Client: The target is a helix-turn-helix domain-containing protein from Acinetobacter, possibly a single domain of it: MTIKKWIPPTAQEIKQLREVTGFTQAKTAHLCRIGLKTYQKWEQGDASPSQSAWTIYTFELRAQKIGFQSLDNLMDFLEQKHST

The starting minibinder is: SDNLTDEQVSIRAFLLGVAARFSVQQARKKGESKETIIAVAEMFMKKLLNAADELAKSPSPARQEDAAWLYMVASNLDSQKQALEAELKKENGQ

Structure prediction before any mutation:
């Protein structure tokens, strides 16, 4: 079993992904759990995403793909299902 | 049957990632010891890597993408584990 080294997405990839989602930069920064200015540096190519920020963003996007508004919304649903 | 669609496989992979992250977060929130949190992270890292290795055997682009994502989640847990191990070394002083 091999764990790959973190290779952050490029500024172009980051911007293109957000454009596909239709989210504002502010909403995207919120999903990544970072400040708006930090996120803007990612899109400008002035900084690269940390592994943790990008990882949580991919969780958020996958939650939305299956019909939940957020990862927290999905988790609330799963906890309620297990309680019944 | 055992023949799941690519969508069903992707949902299962995603839910495994969610279970892994949630379990580590809950152990932290409950105030479990660093040793316990490390053990939870290690257990899920093994599950994630095994699932990713199996998905990676398929030439399907969807399964390759899911495998890559599971590897990324495992890598994040490994980073959290290593940080906790470093904290324990400092606390033990020896």

Consultant: Every structure and binding outcome here comes from prediction, and none from measurement.

Client: Is predicted binding worse or better with S75→R on the binder?

Consultant: Neither; it's about unchanged. S75, in helix 3, hydrogen-bonds to target Q51. Arginine gives up that bond, lies along target I3, K4, K5, W6 and Q51, and bonds to the K4 backbone. Meanwhile, binder R21 ends up near the like-charged target R33. Gains and losses may cancel, and we keep serine.

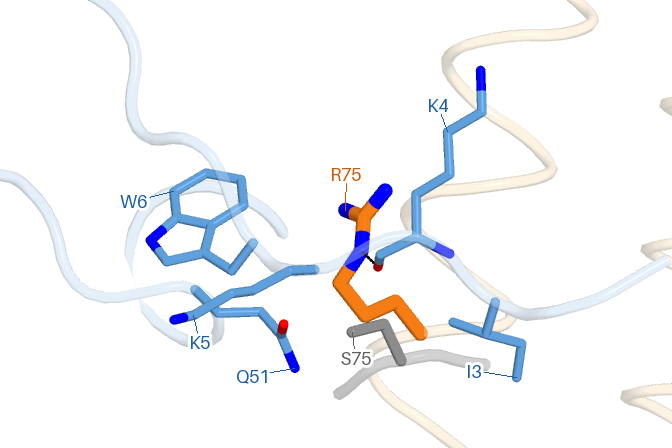
S75→R beside target I3, K4, K5, W6 and Q51, with the old side chain gray, the new one orange and target residues blue. Dashes in these pictures mark polar contacts in a single prediction; the text follows the consensus of the predictions, so the two can differ.

Client: Up, down or flat: what does M72→W do to modelled binding?

Consultant: Down, sharply. M72, in helix 3, rests against target W54. With tryptophan, no reliable binding pose emerges, so there are no new contacts to read. A rigid double ring may not fit where flexible methionine does. Methionine stays.

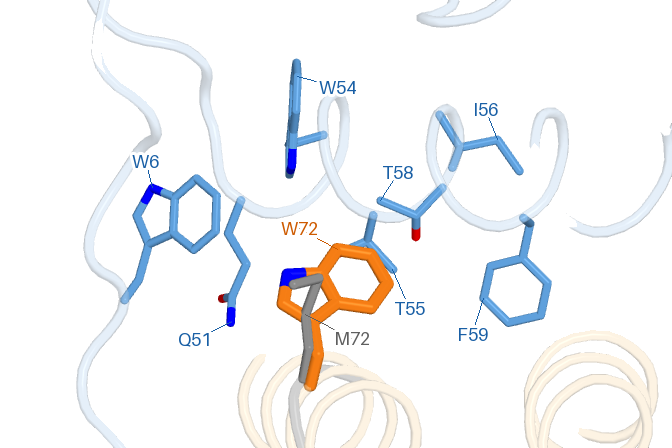
M72→W laid onto the earlier design's pose, with target W6, Q51, W54, T55, I56, T58 and F59.

Client: Any predicted benefit from R21→L?

Consultant: Yes, a clear one, and this becomes the parent. Both side chains reach from helix 1 to target F59, so the contacts alone don't explain it. An uncharged, hydrophobic residue probably suits that aromatic surface better than arginine does.

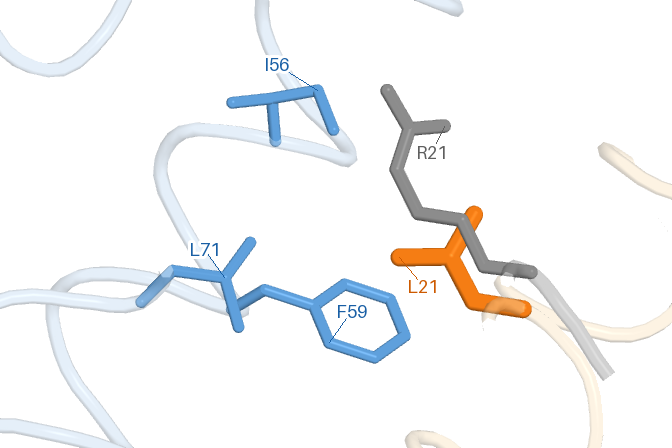
R21→L with target I56, F59 and L71.

Client: Would L21→Y help or hurt the interaction?

Consultant: Help, in the prediction. Leucine meets only target F59, while tyrosine also reaches T55 and I56. The ring seems to cover more of this largely nonpolar face of the target helix. Y21 goes into the parent.

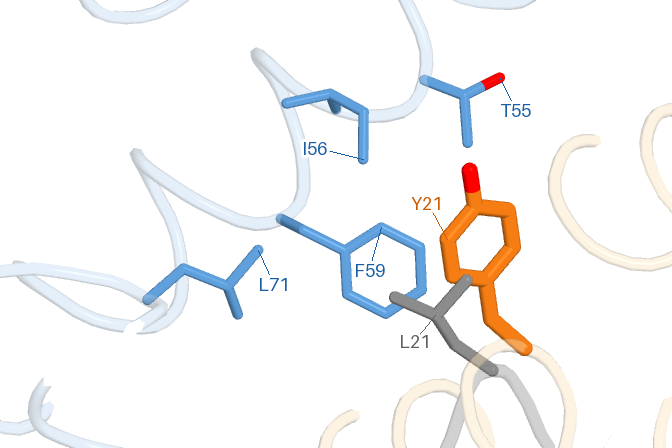
L21→Y with target T55, I56, F59 and L71.

Client: Is binding expected to be worse or better with F14→W?

Consultant: Much worse. F14, in helix 1, nestles among target F59, R62, A63, I66 and L74. The tryptophan variant has no trustworthy pose. I suspect the larger ring overfills that hollow, and we keep phenylalanine.

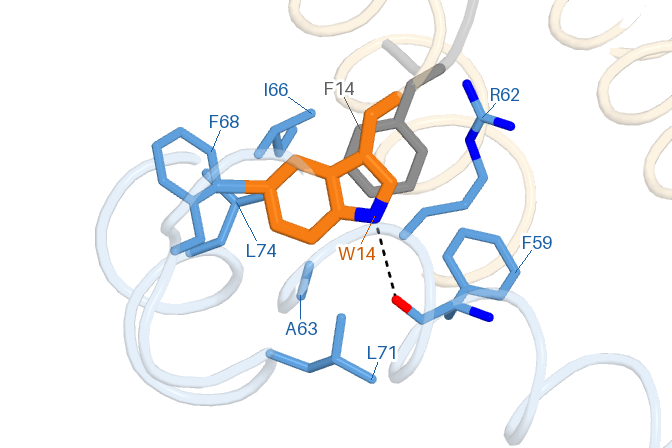
F14→W with target F59, R62, A63, I66, F68, L71 and L74.

Client: Up, down or flat for Q25→R?

Consultant: Flat, as modelled. Neither glutamine nor arginine makes lasting contact with the target from this spot in helix 1, so the added charge apparently has no partner. The parent stands.

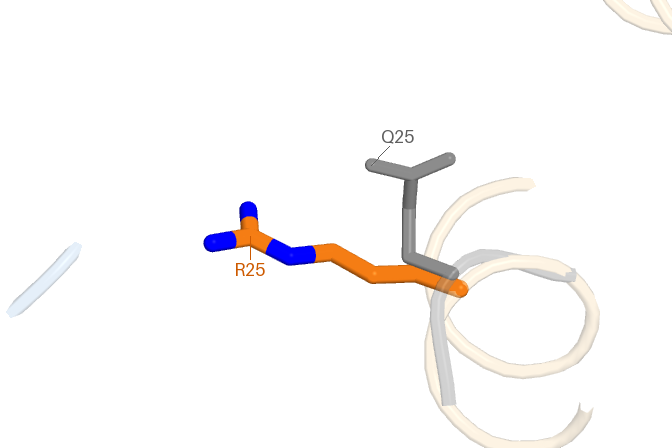
Q25→R, with no target residue close enough to be drawn.

Client: Any binding benefit from L49→N?

Consultant: Yes, a predicted benefit, so N49 is carried forward. L49, in helix 2, leans on M1 and I3 in the target's N-terminal loop. Asparagine only grazes M1, T2 and I3, while binder Y71 gains contact with target K4. A smaller, polar residue may let the loop settle differently, though the contacts give no firm explanation.

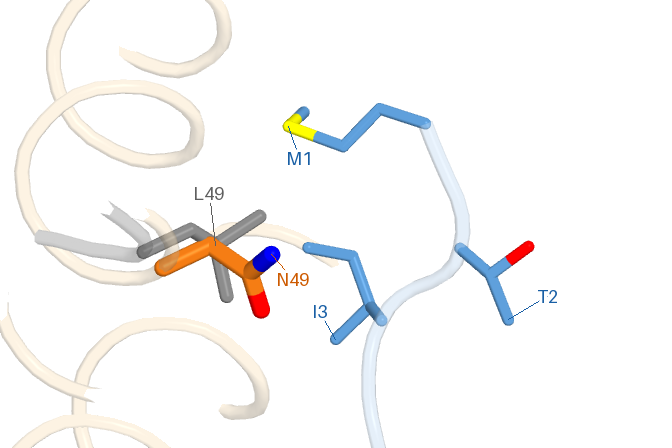
L49→N with target M1, T2 and I3.

Client: Would A74→S help or hurt?

Consultant: Hurt, by the prediction. A74, in helix 3, just brushes target I3, and serine has no consistent contact. Binder Y21 also loses target I56, and the backbone of binder S75 loses its hydrogen bond to target Q51. Those shifts may not be the cause; serine's weaker preference for helices could matter. Alanine stays.

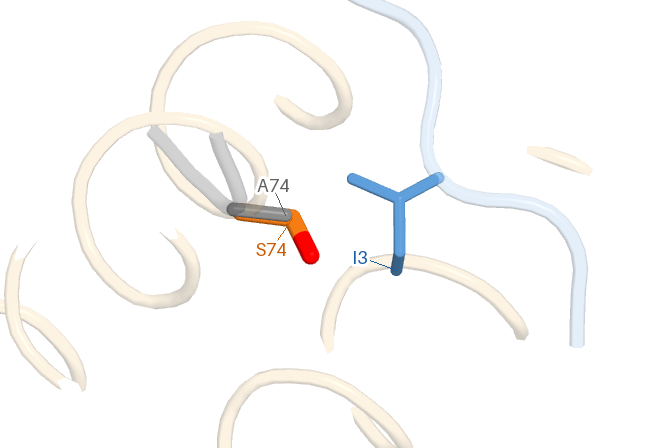
A74→S with target I3.

Client: On the parent that now carries N49, is F14→W worse or better?

Consultant: Again, predicted binding is far worse. This time there is a pose: tryptophan retains target R62, A63 and I66 but loses F59 and L74. Binder V18 loses target M75, although binder N49 gains target M1. That fits a ring too bulky to seat properly, and F14 remains.

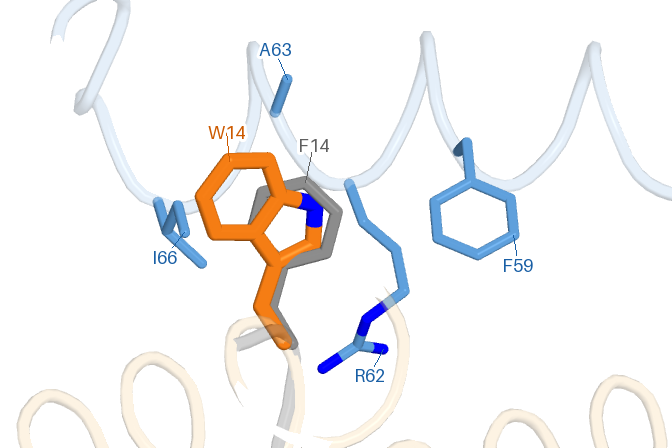
F14→W, with the old binder laid onto the new pose, beside target F59, R62, A63 and I66.

Client: Does S79→N send computed binding up, down or flat?

Consultant: Flat. Serine and asparagine both hydrogen-bond from helix 3 to target Q51, so either small polar group seems adequate. Binder N49 picks up target M1, and binder S75 drops its backbone bond to Q51. We keep the parent.

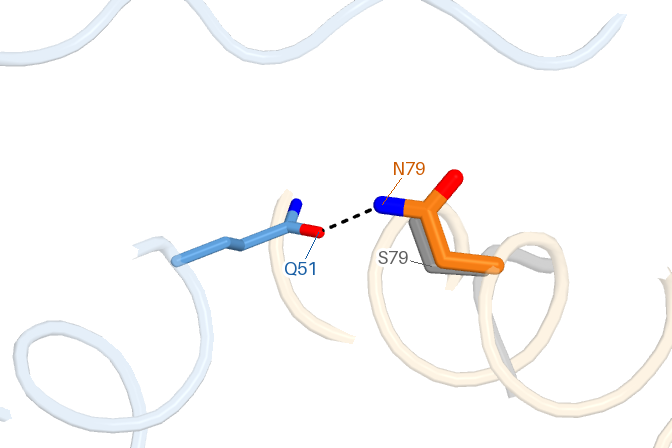
S79→N with target Q51.

Client: Any predicted benefit from E65→H?

Consultant: No benefit, no harm. Glutamate and histidine alike only skim target R62 from helix 3, so the negative charge seems to contribute little. Binder N49 gains target M1 while binder Y21 loses target I56. E65 stays.

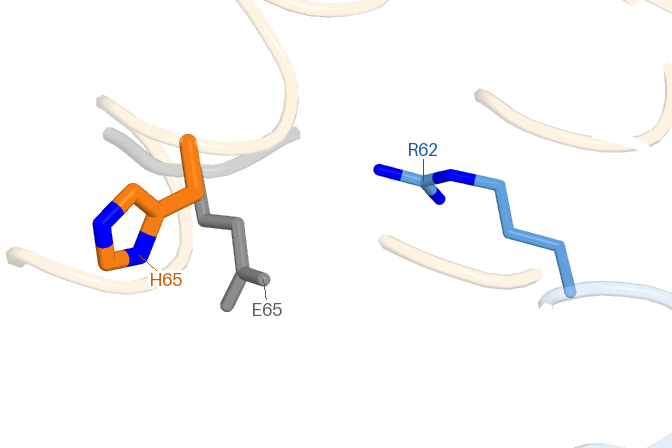
E65→H with target R62.

Client: Would D78→E help or hurt?

Consultant: It's expected to hurt. D78, in helix 3, sits against target I3, which glutamate hardly reaches. Binder M45 also loses target M1 and I3, and binder K46 loses M1. The charge is the same, so the extra length probably disturbs how the target's N-terminal loop lies. We keep aspartate.

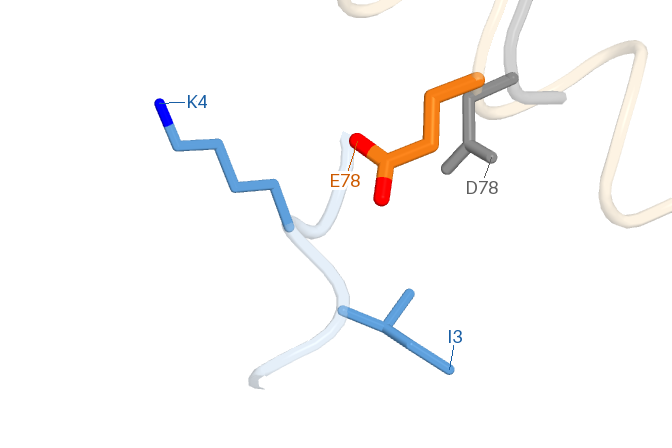
D78→E with target I3 and K4.

Client: Is modelled binding worse or better with F14→L?

Consultant: Neither; about the same. Leucine holds on to target R62, I66 and L74 but lets go of F59 and A63, while binder L15 gains target L78. The hollow apparently accepts a smaller hydrophobic side chain and doesn't require a ring. With no gain, F14 stays.

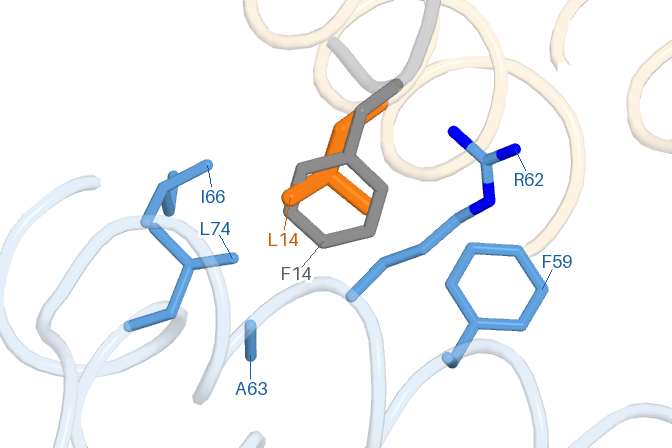
F14→L with target F59, R62, A63, I66 and L74.

Client: Up, down or flat with S75→T?

Consultant: Down, in the prediction. Serine bonds to target Q51 through both side chain and backbone. Threonine keeps the backbone bond, but trades the other for a bond to the target's K4 backbone and contact with K5 and W6. Binder Y21 loses target I56, and binder M45 loses target M1. Arginine also gave up the side-chain bond, without penalty, so neither that nor size is a sufficient explanation. Threonine's branching near the backbone may sit awkwardly in this helix. Serine stays.

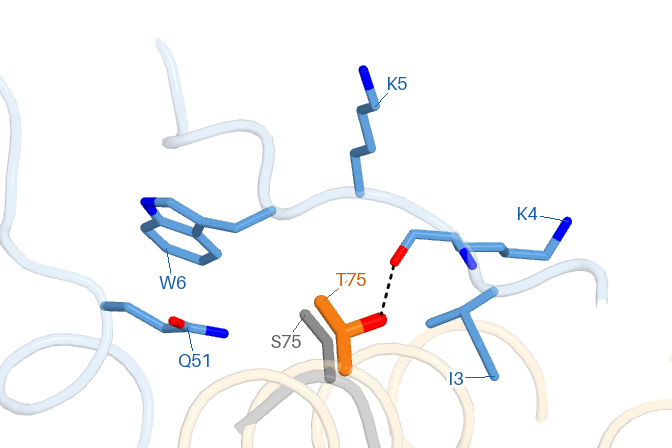
S75→T with target I3, K4, K5, W6 and Q51.

Client: Any benefit from Y21→F?

Consultant: No predicted benefit, and no harm. Phenylalanine covers target T55, I56 and F59 just as tyrosine does, which suggests that the ring matters and the hydroxyl is dispensable. The parent keeps Y21.

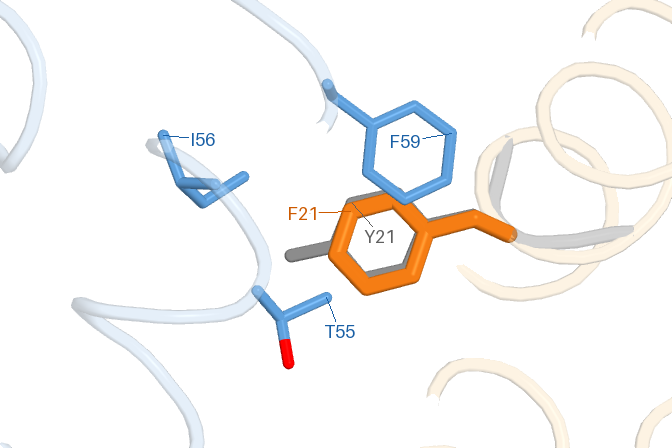
Y21→F with target T55, I56 and F59.

Client: Would E65→D help or hurt?

Consultant: Neither, really, as computed. Aspartate turns a glancing contact with target R62 into a salt bridge, while binder N49 gains target M1 and binder Y21 loses target I56. Binder D66 already pairs with R62, so another acidic partner may add little. E65 remains.

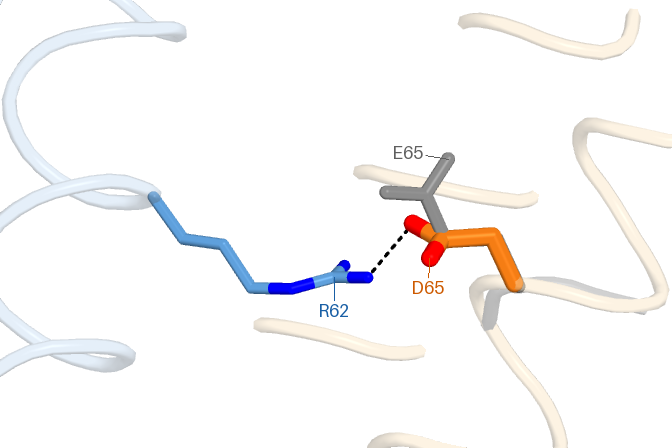
E65→D with target R62.

Client: Which design comes out best overall?

Consultant: The one with R21→Y + L49→N, where position 21 arrives by way of leucine. It is predicted to bind far better than the start, with a confidently modelled interface. Its sequence is: SDNLTDEQVSIRAFLLGVAAYFSVQQARKKGESKETIIAVAEMFMKKLNNAADELAKSPSPARQEDAAWLYMVASNLDSQKQALEAELKKENGQ

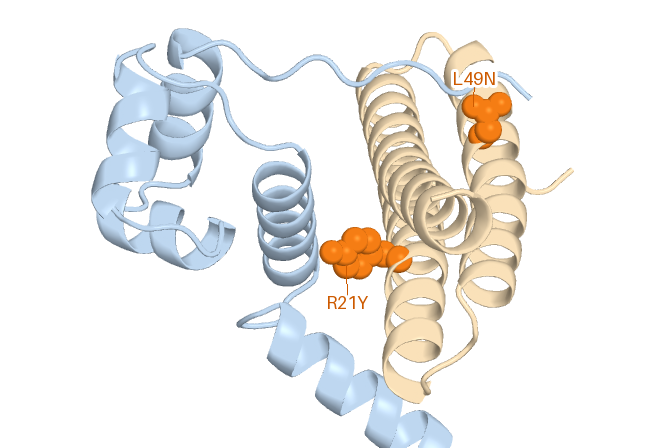
The whole final complex, with the target pale blue, the binder pale orange and side chains that differ from the start as orange spheres.

Client: So what does this target want from a binder?

Consultant: The predictions favor hydrophobic cover around target F59. At binder position 21, tyrosine or phenylalanine does best, spanning target T55, I56 and F59. Position 14 takes phenylalanine or leucine against target R62, I66 and L74. Binder M72 lies against target W6, T55 and T58 in the final model, and is best left as methionine.

Binder V18, F22, W69 and V73 extend the nonpolar surface. Hydrogen bonds run from binder W69 to target T58, from N76 to T55, and from S75 and S79 to Q51, and binder D66 forms a salt bridge with target R62. Of these, only 75 and 79 are varied, tolerating arginine and asparagine respectively.

Near the target's N-terminal loop, which binder M45, K46 and Y71 also touch, the predictions favor asparagine over leucine at 49, alanine over serine at 74 and aspartate over glutamate at 78. They give no reward for the swaps at 25 and 65, even with a new salt bridge. They also argue against threonine at 75, arginine at 21 and, most strongly, tryptophan at 14 or 72.